The target was a polysaccharide biosynthesis domain-containing protein from Kickxellomycotina.

Target sequence: MLPTAEETANLQEIEMQWAVKAMTHAEVYMGILKAKPAKNIKLTQMDEDIYVDFRTEFPTLNIKNLNELEDFKSEAAKKKWRDFVAKYENYITDYNFGSLVRINSDEEYTEKNSMFVLRIQFLCIEIARLKEGYNNGFYEPSN

Starting minibinder: NKKEKEKKNVKEEKKLVKKMFKLWPKIKKLMAKKESGDLSKKDKKKLKDAIKEMKEATNDNYDILYSD

A model of the two together, with the target as the first chain:
Amino acid sequence: MLPTAEETANLQEIEMQWAVKAMTHAEVYMGILKAKPAKNIKLTQMDEDIYVDFRTEFPTLNIKNLNELEDFKSEAAKKKWRDFVAKYENYITDYNFGSLVRINSDEEYTEKNSMFVLRIQFLCIEIARLKEGYNNGFYEPSN
Amino acid sequence: NKKEKEKKNVKEEKKLVKKMFKLWPKIKKLMAKKESGDLSKKDKKKLKDAIKEMKEATNDNYDILYSD
């Protein structure tokens, strides 16, 4: 079964919409956190490398509860992140695409608990949250 | 000044996120219908219009957040 020409054009527009991708990914990711113990979740083939690098550059960044301005959006923070992110240009597909990260690790994605970041920033934060135990509370064993 | 510009940029980002969460429930529902093969011609137009609205609401603001 082949989609019509009209359906094909619409699929291309949907695929290119960054905000739609970010919202879809956030829901899929929450589903994964609820379906598996955090220790069993891998986000990339480079999770260990990303984690070590992140904590080397951001040793005291509070990943339990992010400070949006201080940790990400001040000019100083943006410069430091820009230098960090550039290292991953050739290693992480779509490293600079928009993603949503939860501000408070204990809560789900809501309007007030979501922040727009680059994909590599999402990976840094969530890999660290997985490894440091901040995502452990979401796992819902089937029974 | 520098601190006020940084706070303004965060406020604009919060507006972006607010728009994303406002538009998402309709888009999600229509995309689920598309995935199950239940997307009517009328629903297809609704989905196209909702995605266009999301694109307009988010693309103009994305460059502000990450251009500098």

All structures and binding effects described here were inferred by computation, not observed in experiments.

The first step made the mutation T58S in the binder's second helix, where threonine rested against target A19. Computationally, the variant bound less well than the starting design, which remained the template. Serine kept no steady contact, suggesting that the threonine methyl group helped fill this space.

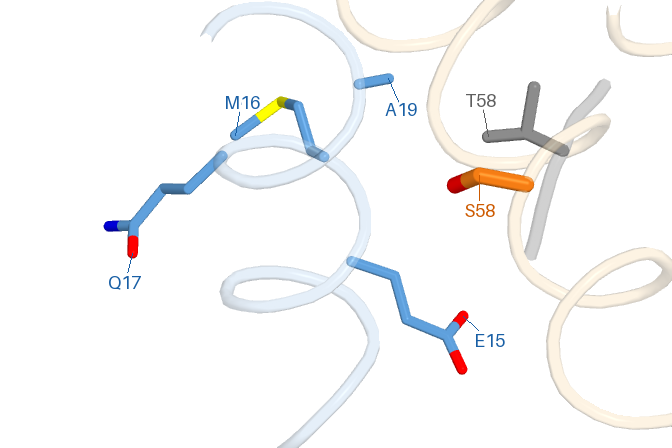
T58S near target E15, M16, Q17 and A19, with the old side chain gray, the new one orange and target residues blue. In every panel, a dashed line is a polar contact in that particular model; the text goes by what most predictions agree on, which may be fewer bonds.

E6I replaced a first-helix glutamate that touched target S74 and E75, hydrogen bonding to the E75 backbone despite their like charges. The predicted change in binding was a decrease. Isoleucine reached target K73 and S74 but could not supply that hydrogen bond, which may have outweighed any relief from repulsion.

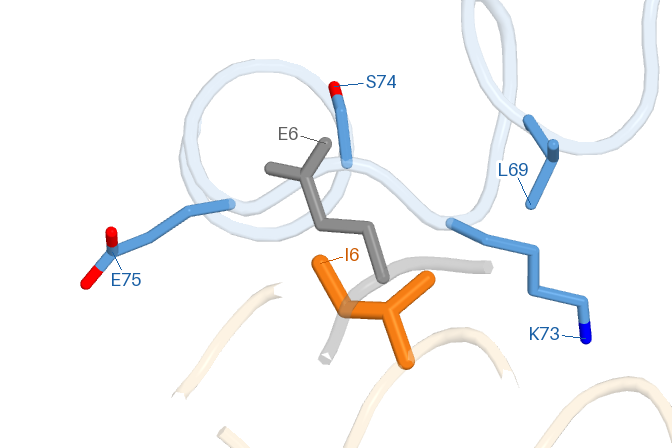
E6I beside target L69, K73, S74 and E75.

V10K put a charge in place of a valine nestled against target E68, L69 and K73. Carrying it, the binder was severely impaired in predicted binding. Lysine only grazed E68, and binder E6 stopped packing against target E75. The pocket probably suited a compact nonpolar group better than a long cation near K73.

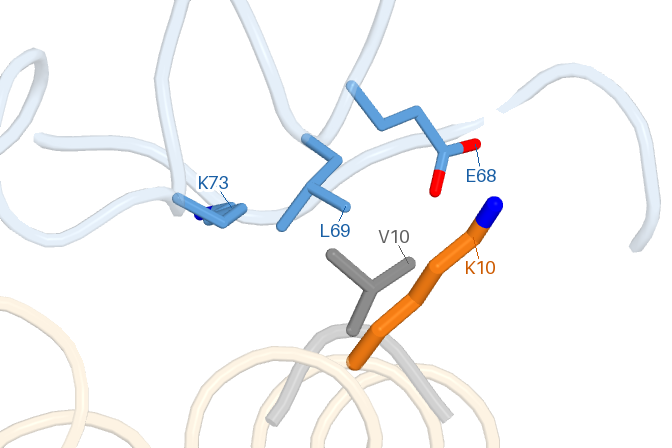
V10K beside target E68, L69 and K73.

K44W changed a second-helix lysine with no steady target contact. Modelled binding was impaired. Tryptophan reached target E7 and N10, while binder V10 lost target E68, so the added contact may have come at the expense of the existing fit.

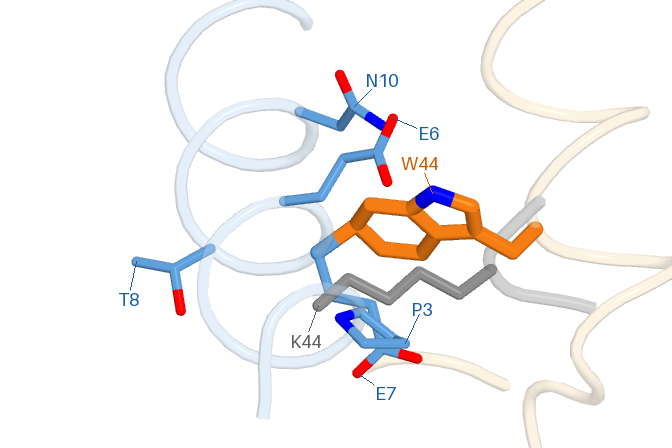
K44W near target P3, E6, E7, T8 and N10, with the old binder laid onto the new pose.

V17K lengthened a first-helix side chain that lay against target S114. It was predicted to be detrimental to binding. Lysine hydrogen bonded to the backbone of target E111 and S114 and touched F116, but the binder shifted. It gained contacts with target E15 and W18, while its own K2 and E6 lost contacts around S74 and E75, apparently a poor exchange.

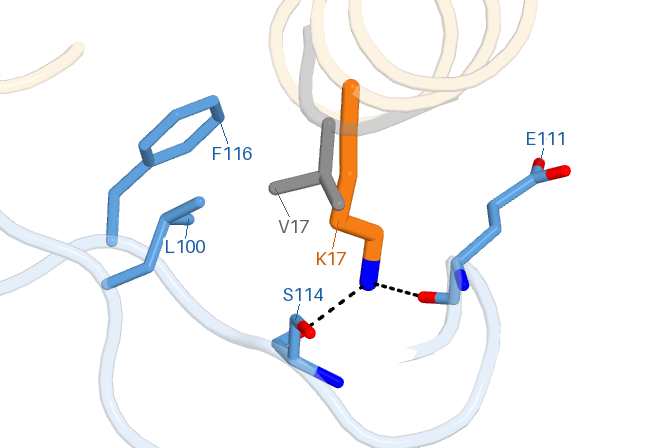
V17K beside target L100, E111, S114 and F116.

K48L replaced another second-helix lysine without a steady partner. Set against the template, its computed binding was inferior. Leucine merely brushed target I14, and binder K2 no longer packed against target E75. The new hydrophobic group probably found too little to cover.

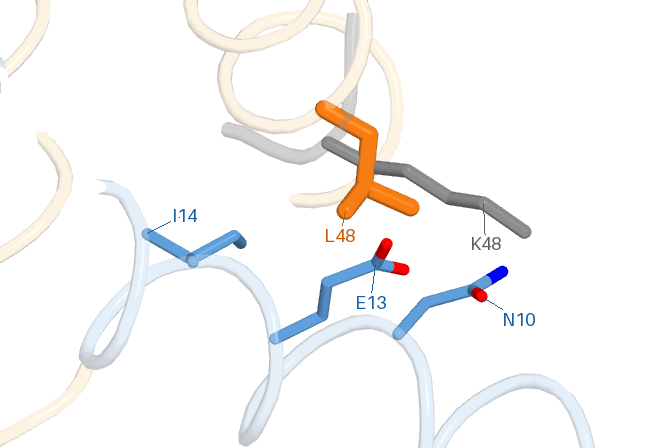
K48L near target N10, E13 and I14.

The next step combined E13Y, F21Y, K34A and K48R. Binder E13 had paired with target K73 and hydrogen bonded to the F116 backbone, while F21 sat among target M23, L100, Y109, T110, E111 and S114. Binder K34 touched target L11, and K48 was free. Computationally, the combination bound less well than the template. Y13 touched target K73 and M115 without the old polar bonds, and Y21 gained a hydrogen bond to S114 but lost Y109. A34 and R48 barely reached the target. No single mutation could be blamed.

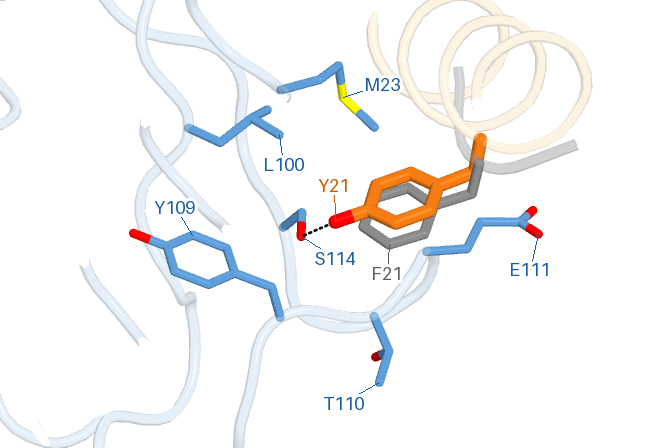
F21Y among target M23, L100, Y109, T110, E111 and S114.

I27Y enlarged a first-helix residue resting on target V20. The predicted effect was a drop in binding. Tyrosine still touched only V20, so the contacts offered no clear explanation.

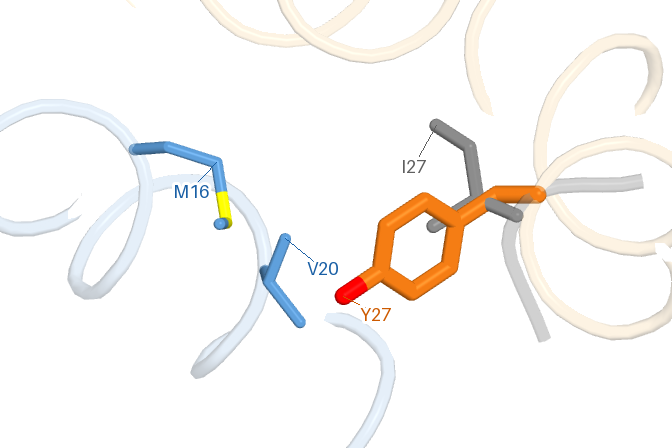
I27Y beside target M16 and V20.

T58Y returned to the threonine against target A19. With this mutation, the binder was improved in predicted binding and became the template. Tyrosine spread across target W18, A19, G98 and F116 and hydrogen bonded to the G98 backbone. Given the serine result, this site seemed to reward filling a largely nonpolar space.

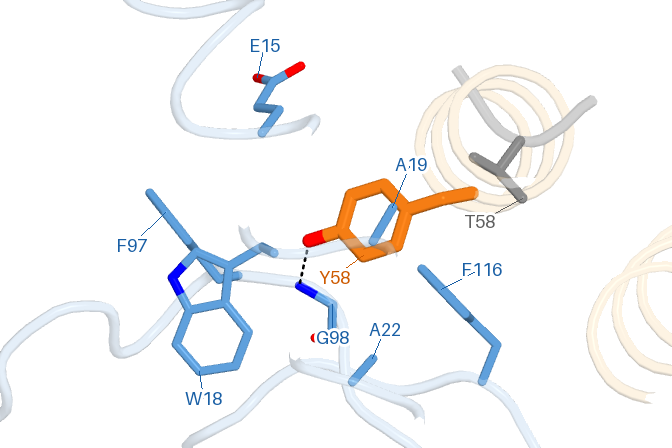
T58Y among target E15, W18, A19, A22, F97, G98 and F116.

K2R, K18E, F21M and Y58K were then made together. Binder K2 had formed a salt bridge with target E75, K18 lay against E111, and F21 and Y58 occupied the broad sites beside L100 and W18, respectively. Modelled binding was greatly impaired. R2 lost the salt bridge, E18 set a like charge beside target E111, M21 lost L100 and S114, and K58 retained only W18. Removing the aromatic rings plausibly mattered, though their share was not isolated.

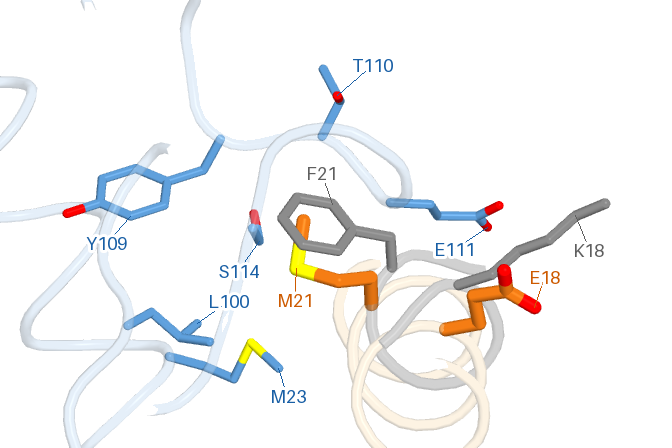
F21M and K18E near target M23, L100, Y109, T110, E111 and S114.

M54N shortened a second-helix methionine lying against target A19 and M23. The mutation was predicted to be detrimental. Asparagine only skimmed target A19, V20 and M23, and was probably too short and polar for that hydrophobic surface.

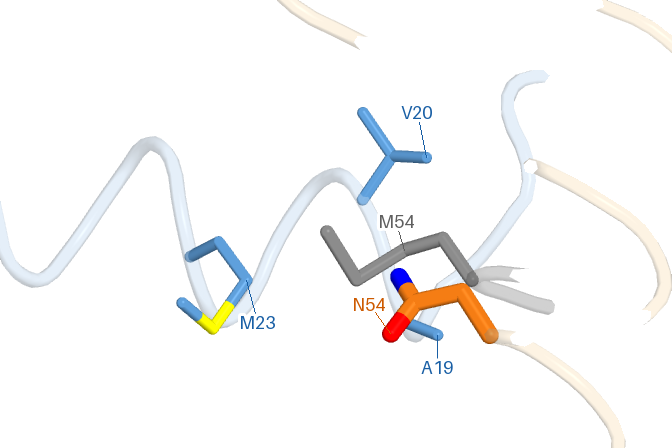
M54N beside target A19, V20 and M23.

E13Q neutralized the binder glutamate that paired with target K73 but also lay near E68. Its computed binding was about the same as that of the template, which was kept. Glutamine hydrogen bonded to K73, suggesting that the charge was dispensable, perhaps because attraction and repulsion had offset each other.

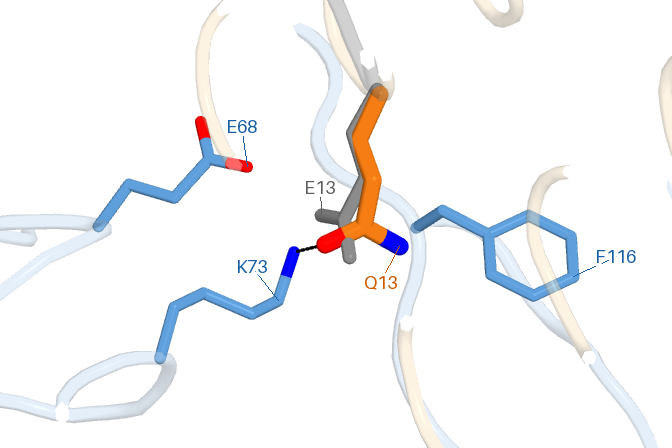
E13Q near target E68, K73 and F116.

Another step combined K18R, W24F, I51V and L65I. Binder K18 touched target E111, and W24 covered V20, M23 and E27, hydrogen bonding to the last. Binder I51 met target M16, and L65 met K73, F116, V117 and L118. Computationally, this variant compared unfavorably with the template. R18 gained a salt bridge to E111, but F24 lost the hydrogen bond, V51 had no steady contact, and I65 kept only F116 and L118. Any of these losses could have contributed.

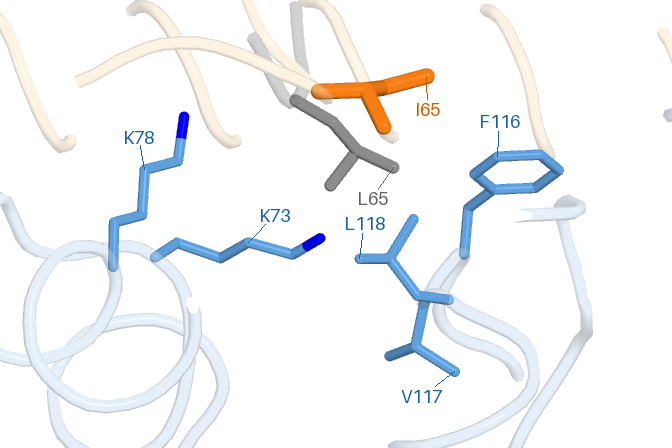
L65I near target K73, K78, F116, V117 and L118.

W24M changed only the tryptophan over target V20, M23 and E27. The predicted change in binding was a decrease. Methionine kept V20 and M23 but lost E27, and binder K28 stopped packing against E27 too. As with phenylalanine, the missing hydrogen-bond donor was a likely factor.

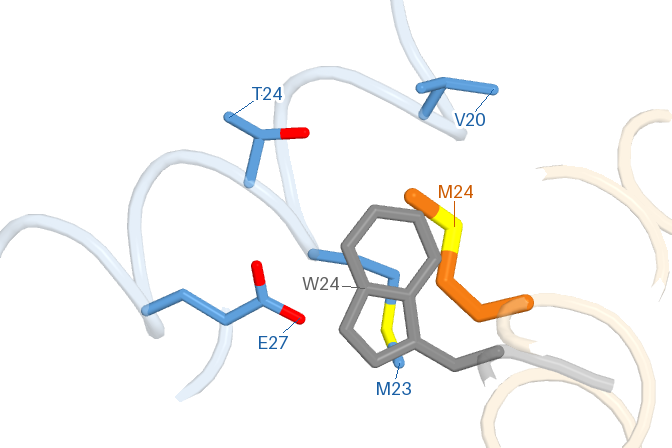
W24M beside target V20, M23, T24 and E27.

N61L replaced a second-helix asparagine against target F116. Carrying it, the binder was improved in predicted binding and became the template. Leucine had the same partner, but a nonpolar side chain probably suited the aromatic ring better than an amide did.

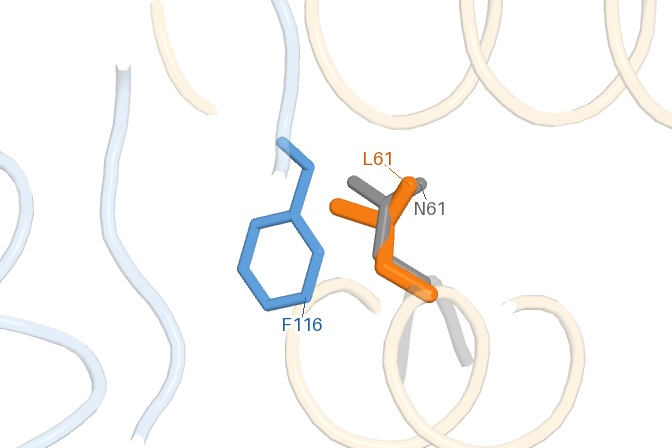
N61L beside target F116.

E13S, W24Y, Y58I and L65I came next, as a set. Binder E13 paired with target K73, and W24 spanned V20, M23, T24 and E27. Binder Y58 filled the site by target W18, and L65 touched F116, V117 and L118. Modelled binding was improved, and the whole set entered the template. S13 barely reached the target, while Y24 preserved the packing and the E27 hydrogen bond. I58 gave up G98 but held W18, A19 and F116, and I65 kept its partners. Binder V10, M20 and I27 gained contacts with target E68, F116 and V20, respectively. The overall fit may have improved, but no one mutation could be credited.

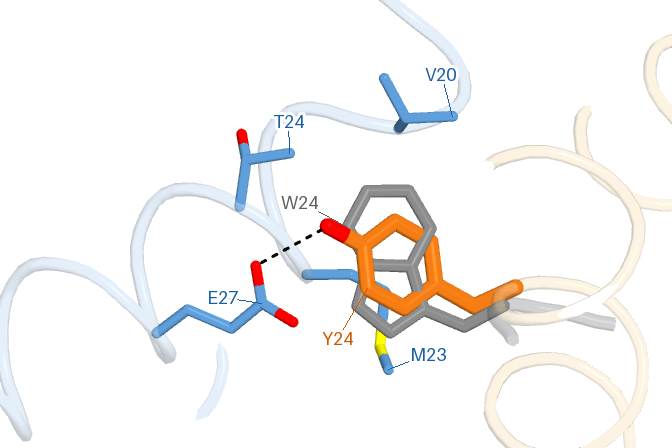
W24Y beside target V20, M23, T24 and E27.

The following step combined E6Q, K55F, L61E and I64V. Binder E6 hydrogen bonded to the target E75 backbone, and K55 paired with E15 and touched W18. Binder L61 lay on target F116, while I64 touched K73 and bonded through its backbone to K78. The combination was predicted to be detrimental. Q6 lost the hydrogen bond, F55 traded its salt bridge for wider packing, and V64 kept its contacts. E61 paired with target K73 but put a charge against F116. Binder F21 also lost target L100. The lost polar bonds and the new charge were plausible causes, but were not separated.

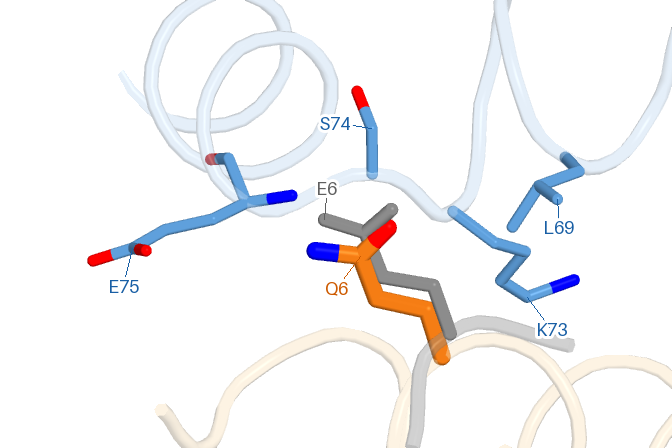
E6Q beside target L69, K73, S74 and E75.

Y66F removed the hydroxyl from a second-helix tyrosine resting on target L118. Its computed binding was essentially indistinguishable from the template's, and it was not adopted. Phenylalanine kept L118, suggesting that the ring was sufficient.

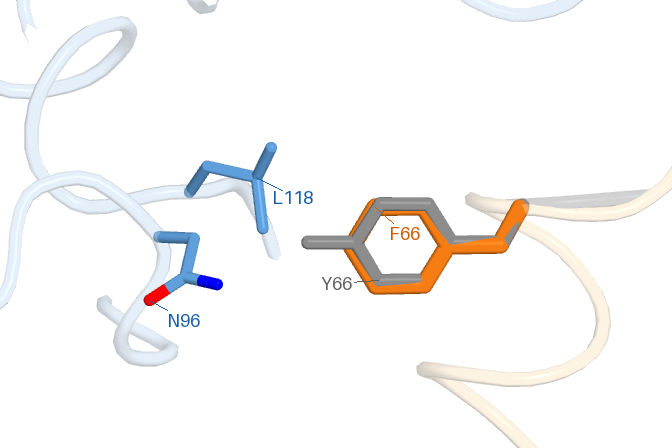
Y66F near target N96 and L118.

The best design carried E13S, W24Y, T58I, N61L and L65I. It was predicted to bind far better than the start, with a confidently modelled interface.

Final sequence: NKKEKEKKNVKESKKLVKKMFKLYPKIKKLMAKKESGDLSKKDKKKLKDAIKEMKEAINDLYDIIYSD

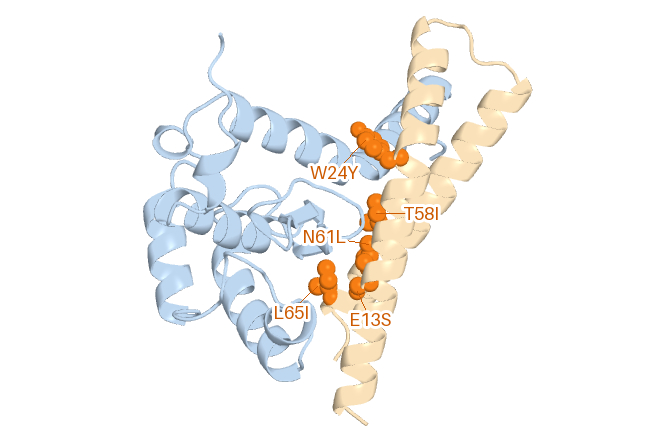
The final complex, with the target pale blue, the binder pale orange and the side chains that differ from the start as orange spheres.

The predictions favored nonpolar coverage of target W18, A19, M23 and F116 through the binder's second helix: methionine at 54, isoleucine or tyrosine at 58, and leucine at 61. Binder I65 and a ring at 66 extended that coverage to target L118. On the first helix, they favored valine at 10 against target L69, valine at 17 against S114, and isoleucine at 27 against V20. Phenylalanine stayed at 21 beside target L100 and Y109, though it was never changed alone. Position 24 did best with an aromatic hydrogen-bond donor for target E27.

Around this core, the preferred design kept binder E6 bonded to the target E75 backbone, along with salt bridges from binder K2, K14, K28 and K55 to target E75, E68, E27 and E15, respectively. Binder position 13 did not need its charge. The predictions argued against lysine at binder position 10 above all, and also against lysine at 17, small polar residues at 54 or 58, and hydrophobic additions at the peripheral positions 44 and 48.